The target is GTP cyclohydrolase from Vibrio, possibly a single domain of it.

Target sequence: MFIVSITYTSEMSKIDKYLEEHISYLDKYYEKGSFIASGRKVPRTGGVILATAGNRGDLEQILDEDPFKVHHLADYEIIEFIPTKSAPELASLVQSNG

Starting nanobody (VHH), numbered sequentially along the chain: QVQLQESGGGLVQPGGSLRLSCAASGRPLSGISVGWFRQAPGKGREFVASILALFGITDYTDSVKGRFTISRDNAKNTMYLQMNNLKPEDTATYYCARIFDWGPYHEAKAASHWGQGTQVTVSS

The two are predicted to dock like this:
Amino acid sequence: MFIVSITYTSEMSKIDKYLEEHISYLDKYYEKGSFIASGRKVPRTGGVILATAGNRGDLEQILDEDPFKVHHLADYEIIEFIPTKSAPELASLVQSNG
Amino acid sequence: QVQLQESGGGLVQPGGSLRLSCAASGRPLSGISVGWFRQAPGKGREFVASILALFGITDYTDSVKGRFTISRDNAKNTMYLQMNNLKPEDTATYYCARIFDWGPYHEAKAASHWGQGTQVTVSS
């Protein structure tokens, strides 16, 4: 399982221009089951995605489709972890997944 | 794509109450962040309230805190704005919209899929 930390490296006016496309991109990968949760950082310096993928390379291909990455607007940091415990409503996160 | 349609506006006396509805179609409301904006004559659209997709986190503009309550009913695929203790300053066309929850979602430029609007008039 992965945590993706996205940090903006461009002017907020340019980030705002691509927000709708970015949200549509997130919708695509929520629908496919790759993205579990995401949100905007506080303060508004980027965002965070909780994701599943077969491996890091599969995730990197998914992230390469992000409009923010396509237009070079942000830096991406990937943290891989093995989910060993969760709250009951998130129990599927500790199982292998597809 | 989501389509949004407002209803429930009307004429009300100061201190009165109204409940606005925003019916969603095309996709579940539970999977998107949505909000209410309002526009008085000669002004831009201003943020009123929002409810985020995950956990239903709500936010309000200062002038409506304690008087307005945003909620949603996922079974009916409908968002609501309960407006209590209405004031003449609340007179506006009220719109519901999908919010870009990574953006400055208190601003109209971070919203899309606008409804047609419903008029609220608070007059003695």
């Amino acid at each position: 399982m992965f945590i993706v930390s996205i940090t903006y490296t461009s002017e907020m006016s340019k980030i705002d221009k691509y927000l709708e496309e970015h949200i549509s991109y997130l919708d695509k990968y929520y629908e496919k089951g790759s993205f579990i949760a995401s949100g905007r950082k506080v303060p508004r310096t980027g965002g965070v995605i909780l994701a599943t993928a077969g491996n890091r390379g599969d995730l990197e291909q998914i992230l390469d489709e992000d409009p923010f990455k396509v237009h070079h607007l942000a830096d991406y940091e990937i943290i891989e972890f093995i989910p060993t415990k969760s709250a009951p409503e998130l129990a599927s996160l500790v199982q292998s997944n597809g | 794509q989501v389509q949004l349609q407002e209803s429930g506006g009307g004429l009300v006396q100061p201190g009165g109450s109204l409940r606005l509805s925003c019916a969603a179609s095309g996709r579940p409301l539970s999977g998107i962040s949505v909000g209410w904006f309002r526009q008085a004559p000669g002004k831009g659209r201003e943020f009123v309230a929002s409810i985020l997709a995950l956990f239903g986190i709500t936010d309000y503009t200062d002038s409506v805190k304690g008087r307005f309550t945003i909620s949603r009913d996922n079974a009916k695929n409908t968002m609501y704005l309960q407006m209590n203790n209405l004031k003449p300053e609340d007179t506006a066309t009220y719109y519901c919209a999908r919010i870009f929850d990574w953006g400055p979602y208190h601003e109209a430029k971070a919203a899309s899929h606008w409804g047609q609007g419903t008029q609220v008039t608070v007059s003695s």

Nothing here has been assayed: all structures and all effects on binding are model predictions.

Provided W102F is present, the binder's hold on the target is predicted to loosen sharply. In the starting design, W102 of the binder's CDR3 nestles among target residues I6, H22, I23, L26, S38, G39, R40, G47, I49 and F68, and makes a backbone hydrogen bond to target R44. With phenylalanine, the model cannot place the binder reliably. The smaller ring probably underfills this largely nonpolar pocket between helices and strands. The starting sequence remains the working design.

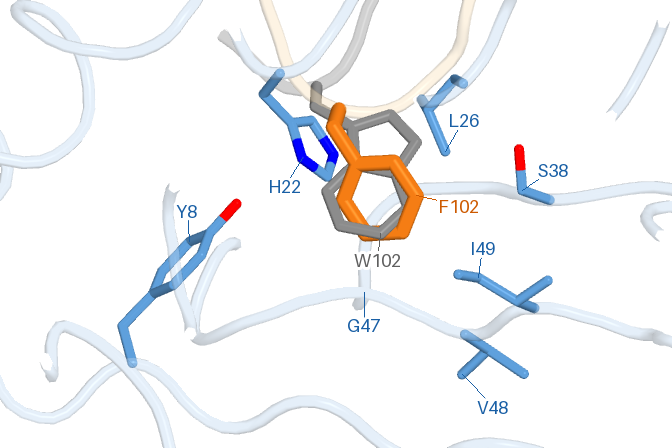
W102F near target H22, L26 and I49, with the old side chain in gray, the new one in orange and target residues in blue. The close-ups each come from a single predicted structure, whose polar contacts are dashed; a bond that most other predictions lack is treated as absent in the text.

For the R27N/D101E variant, the predicted verdict is strongly detrimental. Binder R27, in CDR1, forms a salt bridge with target D27, while binder D101, in CDR3, only grazes target I23 and R40. The variant has no dependable binding geometry. Neutral asparagine cannot keep the salt bridge and glutamate lengthens the acidic side chain, but their effects cannot be separated.

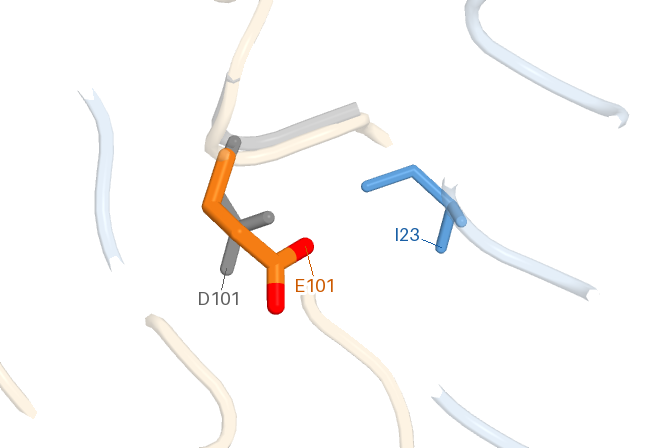
D101E beside target I23.

When F100R is introduced, the modelled complex is much weaker. Binder F100, in CDR3, lies against L19, E20 and I23 on a target helix, and its replacement leaves the docking uncertain. Although arginine could in principle pair with target E20, the leucine and isoleucine on either side probably favor a nonpolar partner.

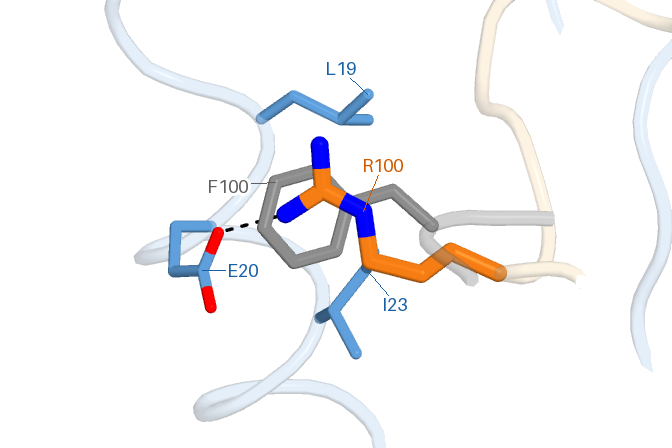
F100R with target L19, E20 and I23.

With D101Y present, the binder's grip is expected to loosen greatly. The original aspartate makes only marginal contact with target I23 and R40, yet this change alone leaves the complex poorly defined. A bulky ring may not fit next to binder W102, or the aspartate may help shape CDR3.

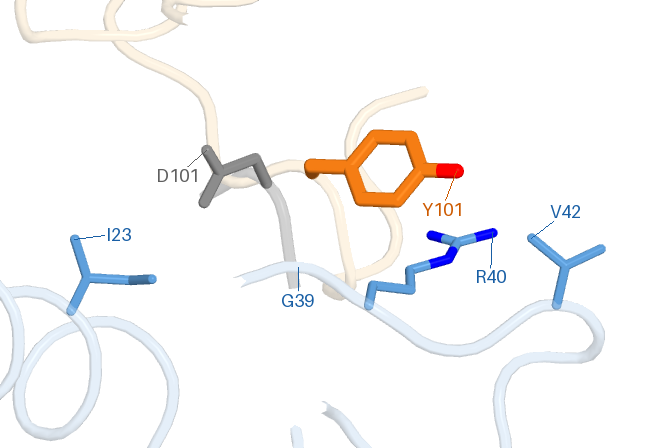
D101Y laid onto the working design's pose, near target I23, G39, R40 and V42.

The G103S/Y105H variant is computed to be highly detrimental. Both CDR3 positions meet target R40, G103 through a backbone hydrogen bond and Y105 by resting against it. No reliable arrangement emerges for the variant. Glycine allows backbone angles that serine disfavors, so the loop may be distorted, although the histidine could also contribute.

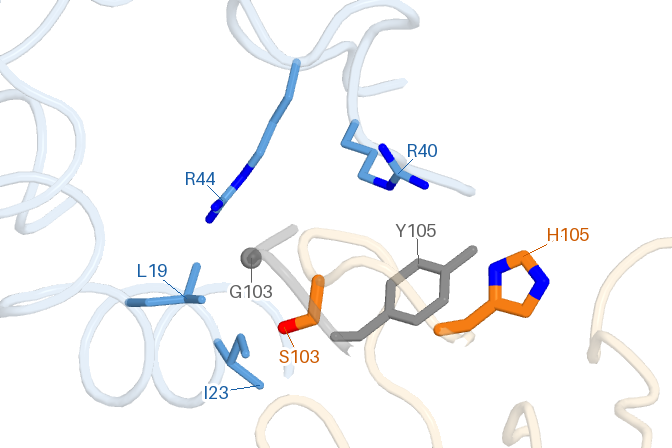
G103S/Y105H with target L19, I23, R40 and R44.

When D101W is introduced, the complex is predicted to be far weaker. The aspartate's light contact with target I23 and R40 gives way to an unresolved interface. Tyrosine and tryptophan have now each had this effect alone, suggesting that the position has little room for a large ring or needs its short acidic side chain.

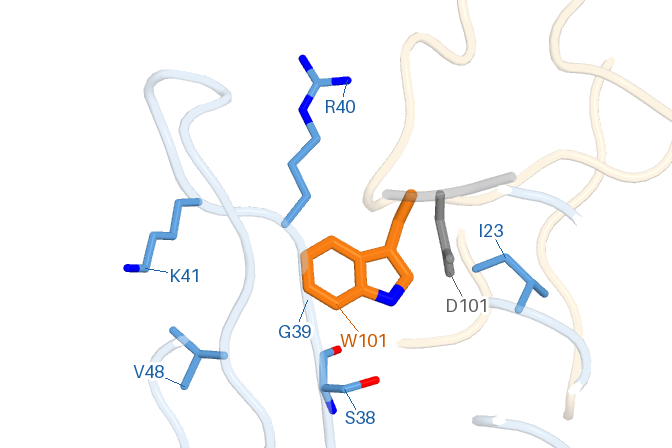
D101W laid onto the working design's pose, near target I23, G39, R40 and K41.

Provided G31T/A108P is present, the binder's hold is predicted to tighten. Neither binder position 31 in CDR1 nor 108 in CDR3 touches the target consistently, before or after, so contacts do not explain the gain. Replacing glycine and introducing proline both restrict backbone motion, which might steady the loops, but neither change is tested alone. This variant becomes the working design.

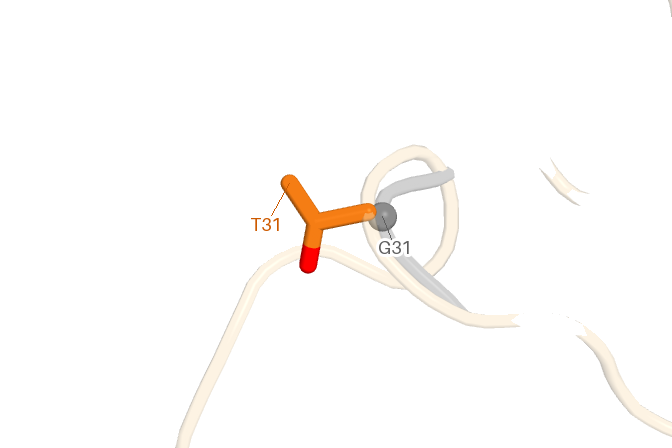
G31T, with no target residue close enough to be drawn.

For G103N/Y105K, the computed verdict is strongly detrimental. In the working design, binder G103 hydrogen-bonds to target R40 through the backbone and Y105 leans on the same arginine. The variant cannot be docked with any certainty. Asparagine adds a side chain where there was none, and lysine brings a positive charge near target R40; either could be responsible.

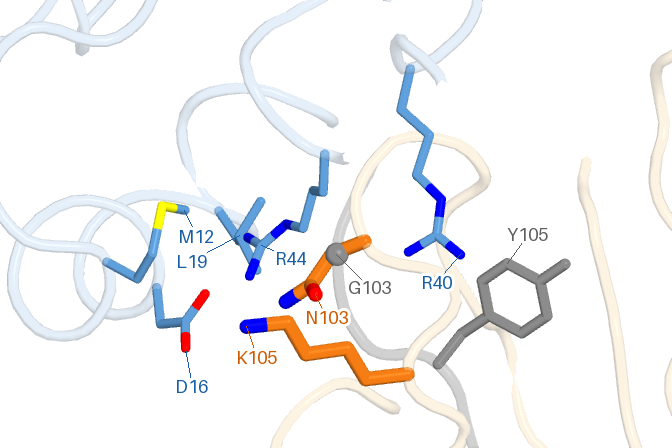
G103N/Y105K laid onto the working design's pose, near target D16, L19, R40 and R44.

When R98N/F100W is introduced, the modelled complex is much weaker. Binder R98, in CDR3, normally forms a salt bridge with target D27, and F100 covers target L19, E20 and I23. The variant's placement is unreliable. Losing the charge pair may suffice, so this result does not establish whether tryptophan is too large for the helix surface.

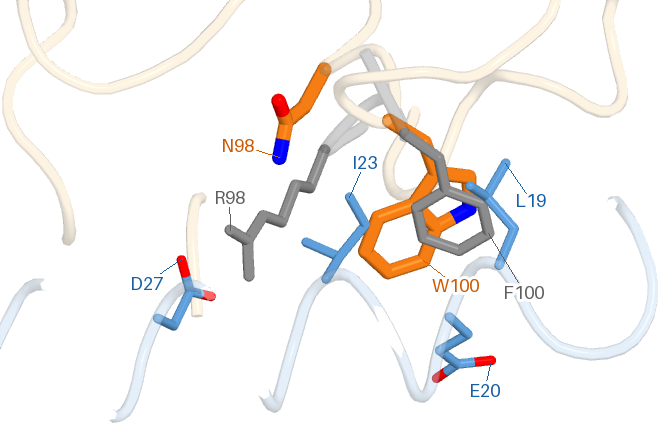
R98N/F100W with target L19, E20, I23 and D27.

With W102F/Y105P present, the hold on the target is expected to loosen sharply. The changes remove the binder's pocket-filling indole and the tyrosine ring next to target R40, and the model settles on no clear complex. W102F alone was enough to do this in the starting design, so little can be inferred about the proline.

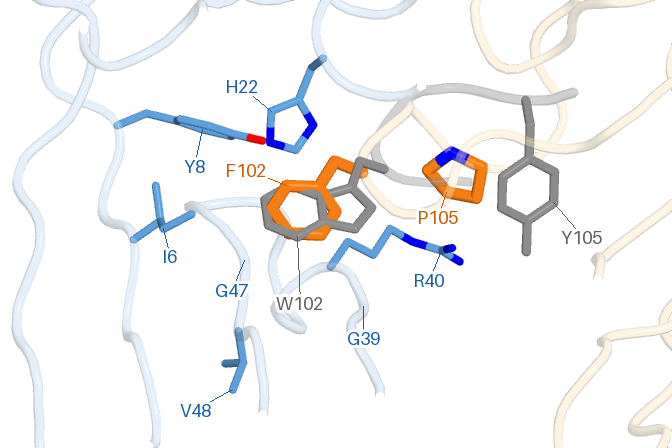
W102F/Y105P with target I6, H22, G39, R40 and G47.

W102F is evaluated alone again, now alongside G31T/A108P, and the predicted verdict is severely detrimental. The tryptophan still sits among target residues including I6, H22, L26, I49 and F68, whereas phenylalanine again yields no trustworthy docking. Whatever the carried changes contribute, it apparently cannot compensate for a smaller ring in the pocket.

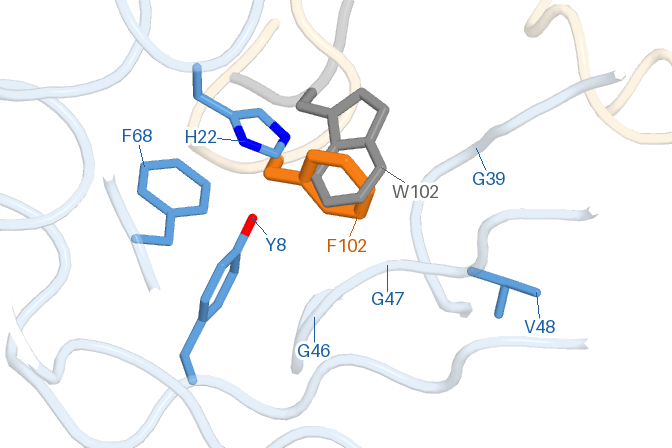
W102F with target Y8, H22, G47 and F68.

When F100H/P104Q is introduced, the complex is predicted to be far weaker. Binder H100 keeps contact with target L19 and I23 but loses E20. In CDR3, P104 brushes target D16, L19, R40 and R44, whereas Q104 brushes only the arginines. Binder W102 also loses its contact with target I23. A more polar ring on the helix, a loop relaxed by the loss of proline, or both may account for the poorer fit.

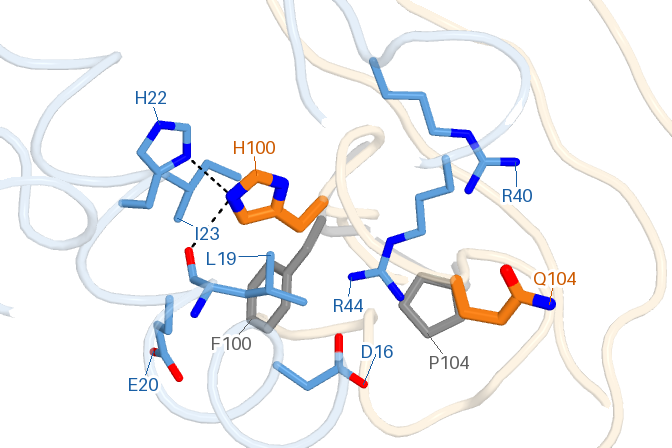
F100H/P104Q with target L19, E20, I23, R40 and R44.

Provided R27N/R98V is present, the binder's grip is predicted to loosen greatly. Both binder arginines form salt bridges with target D27, and neither replacement carries a charge. The binder's position becomes uncertain. This is consistent with target D27 needing a positive partner, though it does not show which arginine matters more.

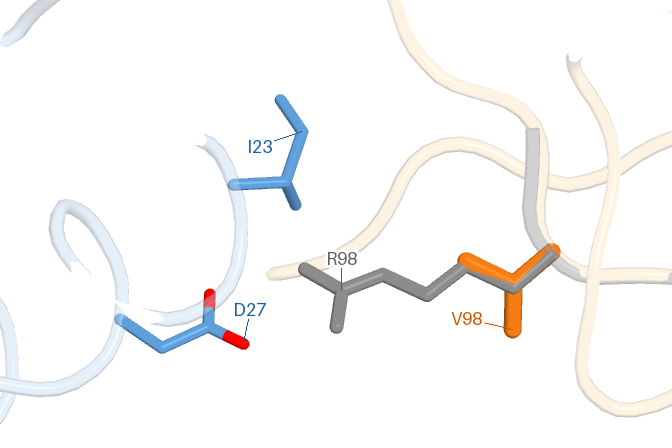
R98V laid onto the working design's pose, near target I23 and D27.

The W102Y/Y105N variant is computed to be highly detrimental. Binder W102 occupies the pocket and Y105 adjoins target R40, but the variant has no well-supported binding mode. Like phenylalanine, tyrosine is smaller than tryptophan, and it would also bring a hydroxyl into mostly nonpolar surroundings. That is a plausible cause, although the asparagine's share is unknown.

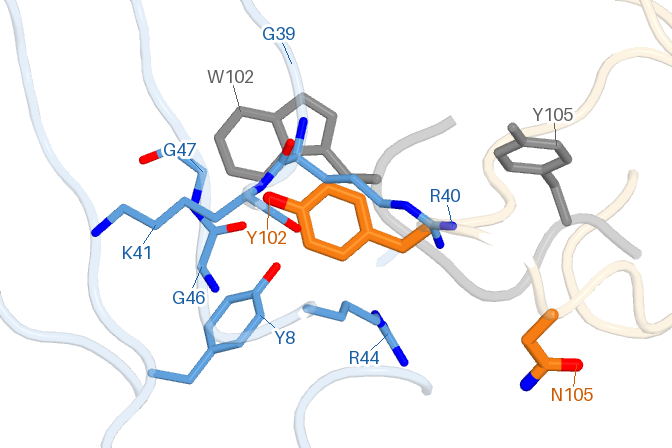
W102Y/Y105N laid onto the working design's pose, near target Y8, G39, R40, R44 and G47.

When R98H/P104Y is introduced, the modelled complex is much weaker. Binder R98 pairs with target D27, and P104 lightly meets target D16, L19, R40 and R44; the variant's interface is left undetermined. Histidine is shorter than arginine and mostly neutral, making it a poor substitute in a salt bridge, while tyrosine trades proline's backbone constraint for bulk. Either change could explain the result.

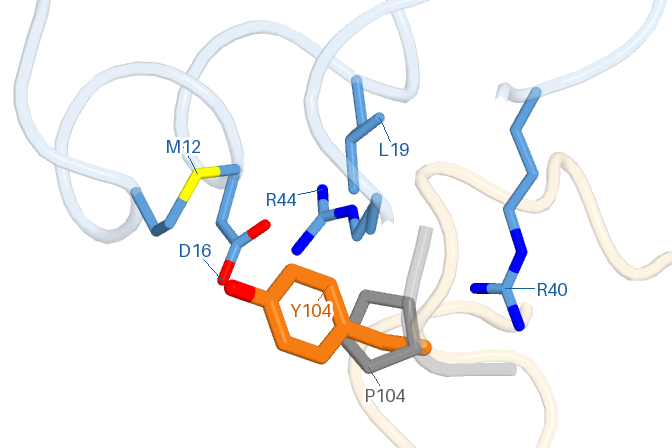
P104Y laid onto the working design's pose, near target D16, L19, R40 and R44.

With L29I/F100L present, the hold on the target is expected to tighten. Binder position 29, in CDR1, makes no persistent target contact with either side chain. L100 covers target L19, E20 and I23 just as phenylalanine did, so an aromatic ring appears unnecessary there. Binder R27 also gains a salt bridge with target E31. Leucine may fit the helix better, or isoleucine may reposition CDR1, and the credit cannot be assigned. Both changes join the working design.

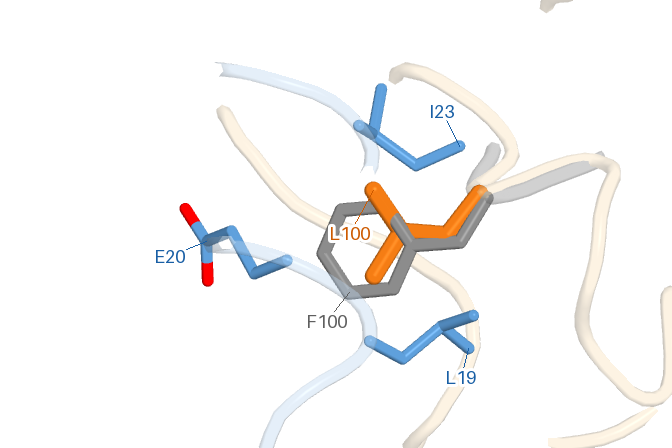
F100L with target L19, E20 and I23.

For G103L/S112V, the predicted verdict is strongly detrimental. Binder L103 keeps the backbone hydrogen bond to target R40 and adds contact with target L19 and R44. In CDR3, V112 touches target E20, as the serine did. These contacts do not explain the loss. Strain from replacing glycine would fit all the variants at position 103, but each includes a second change, here one that removes a hydroxyl beside a target acid.

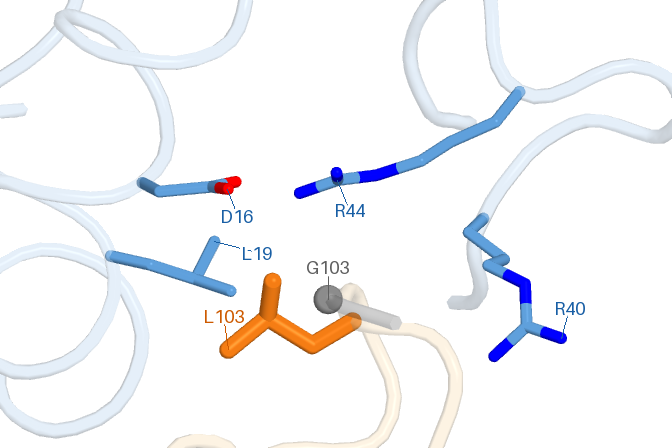
G103L with target D16, L19, R40 and R44.

When Y105P is introduced, the complex is predicted to be tighter. The tyrosine rested against target R40, which proline only skims. Binder W102 also loses its contact with that arginine and G103 loses its backbone hydrogen bond to it, while binder D101 gains one. Proline may favor a CDR3 shape that engages target R40 differently. The gain suggests that W102F drove the earlier W102F/Y105P result, although the backgrounds differ. Y105P is carried forward.

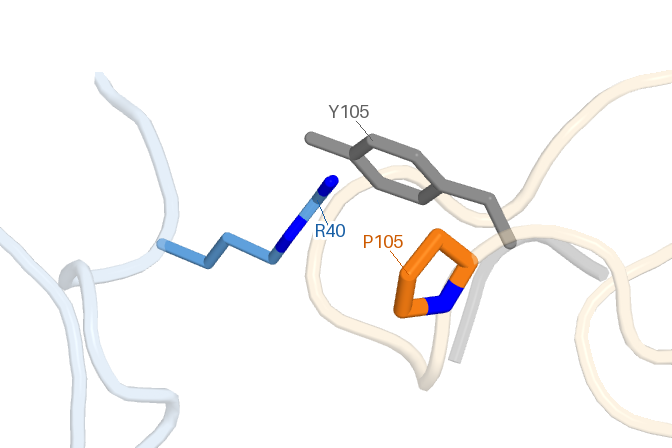
Y105P beside target R40.

The best design overall carries L29I/G31T/F100L/Y105P/A108P. It is predicted to bind far better than the starting nanobody, and its interface is modelled with confidence.

Final sequence: QVQLQESGGGLVQPGGSLRLSCAASGRPISTISVGWFRQAPGKGREFVASILALFGITDYTDSVKGRFTISRDNAKNTMYLQMNNLKPEDTATYYCARILDWGPPHEPKAASHWGQGTQVTVSS

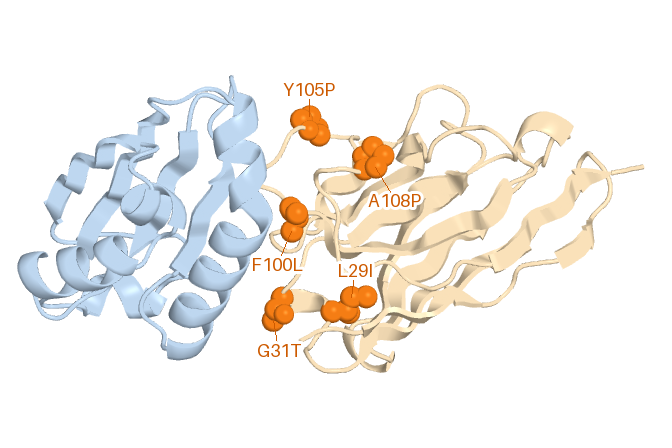
The whole final complex, with the target in pale blue, the binder in pale orange and side chains that differ from the start as orange spheres.

The predictions favor, above all, tryptophan at binder position 102, filling the pocket lined by target I6, H22, I23, L26, G39, G47, I49 and F68, with a backbone hydrogen bond to target R44. Position 100 suits a moderately sized nonpolar side chain against target L19, E20 and I23: leucine or phenylalanine is accommodated, and arginine is not. Positive side chains complement the target's acidic helical residues, with binder R27 pairing with target D27 and E31, binder R98 with target D27, and binder K109 with target D16. The evidence for the arginines comes only from paired changes, and K109 was never varied.

Near the target's arginines, the favored CDR3 keeps D101, which makes a backbone hydrogen bond to target R40, along with G103 and P104, the latter resting on target R44. Proline is preferred to tyrosine at binder position 105. The predictions argue against smaller rings at 102, large aromatics at 101 and, less conclusively, removing the charge at 27 or 98 or replacing G103 or P104. They also favor keeping I29, T31 and P108, which make no lasting contact with the target but may help shape the loops that do.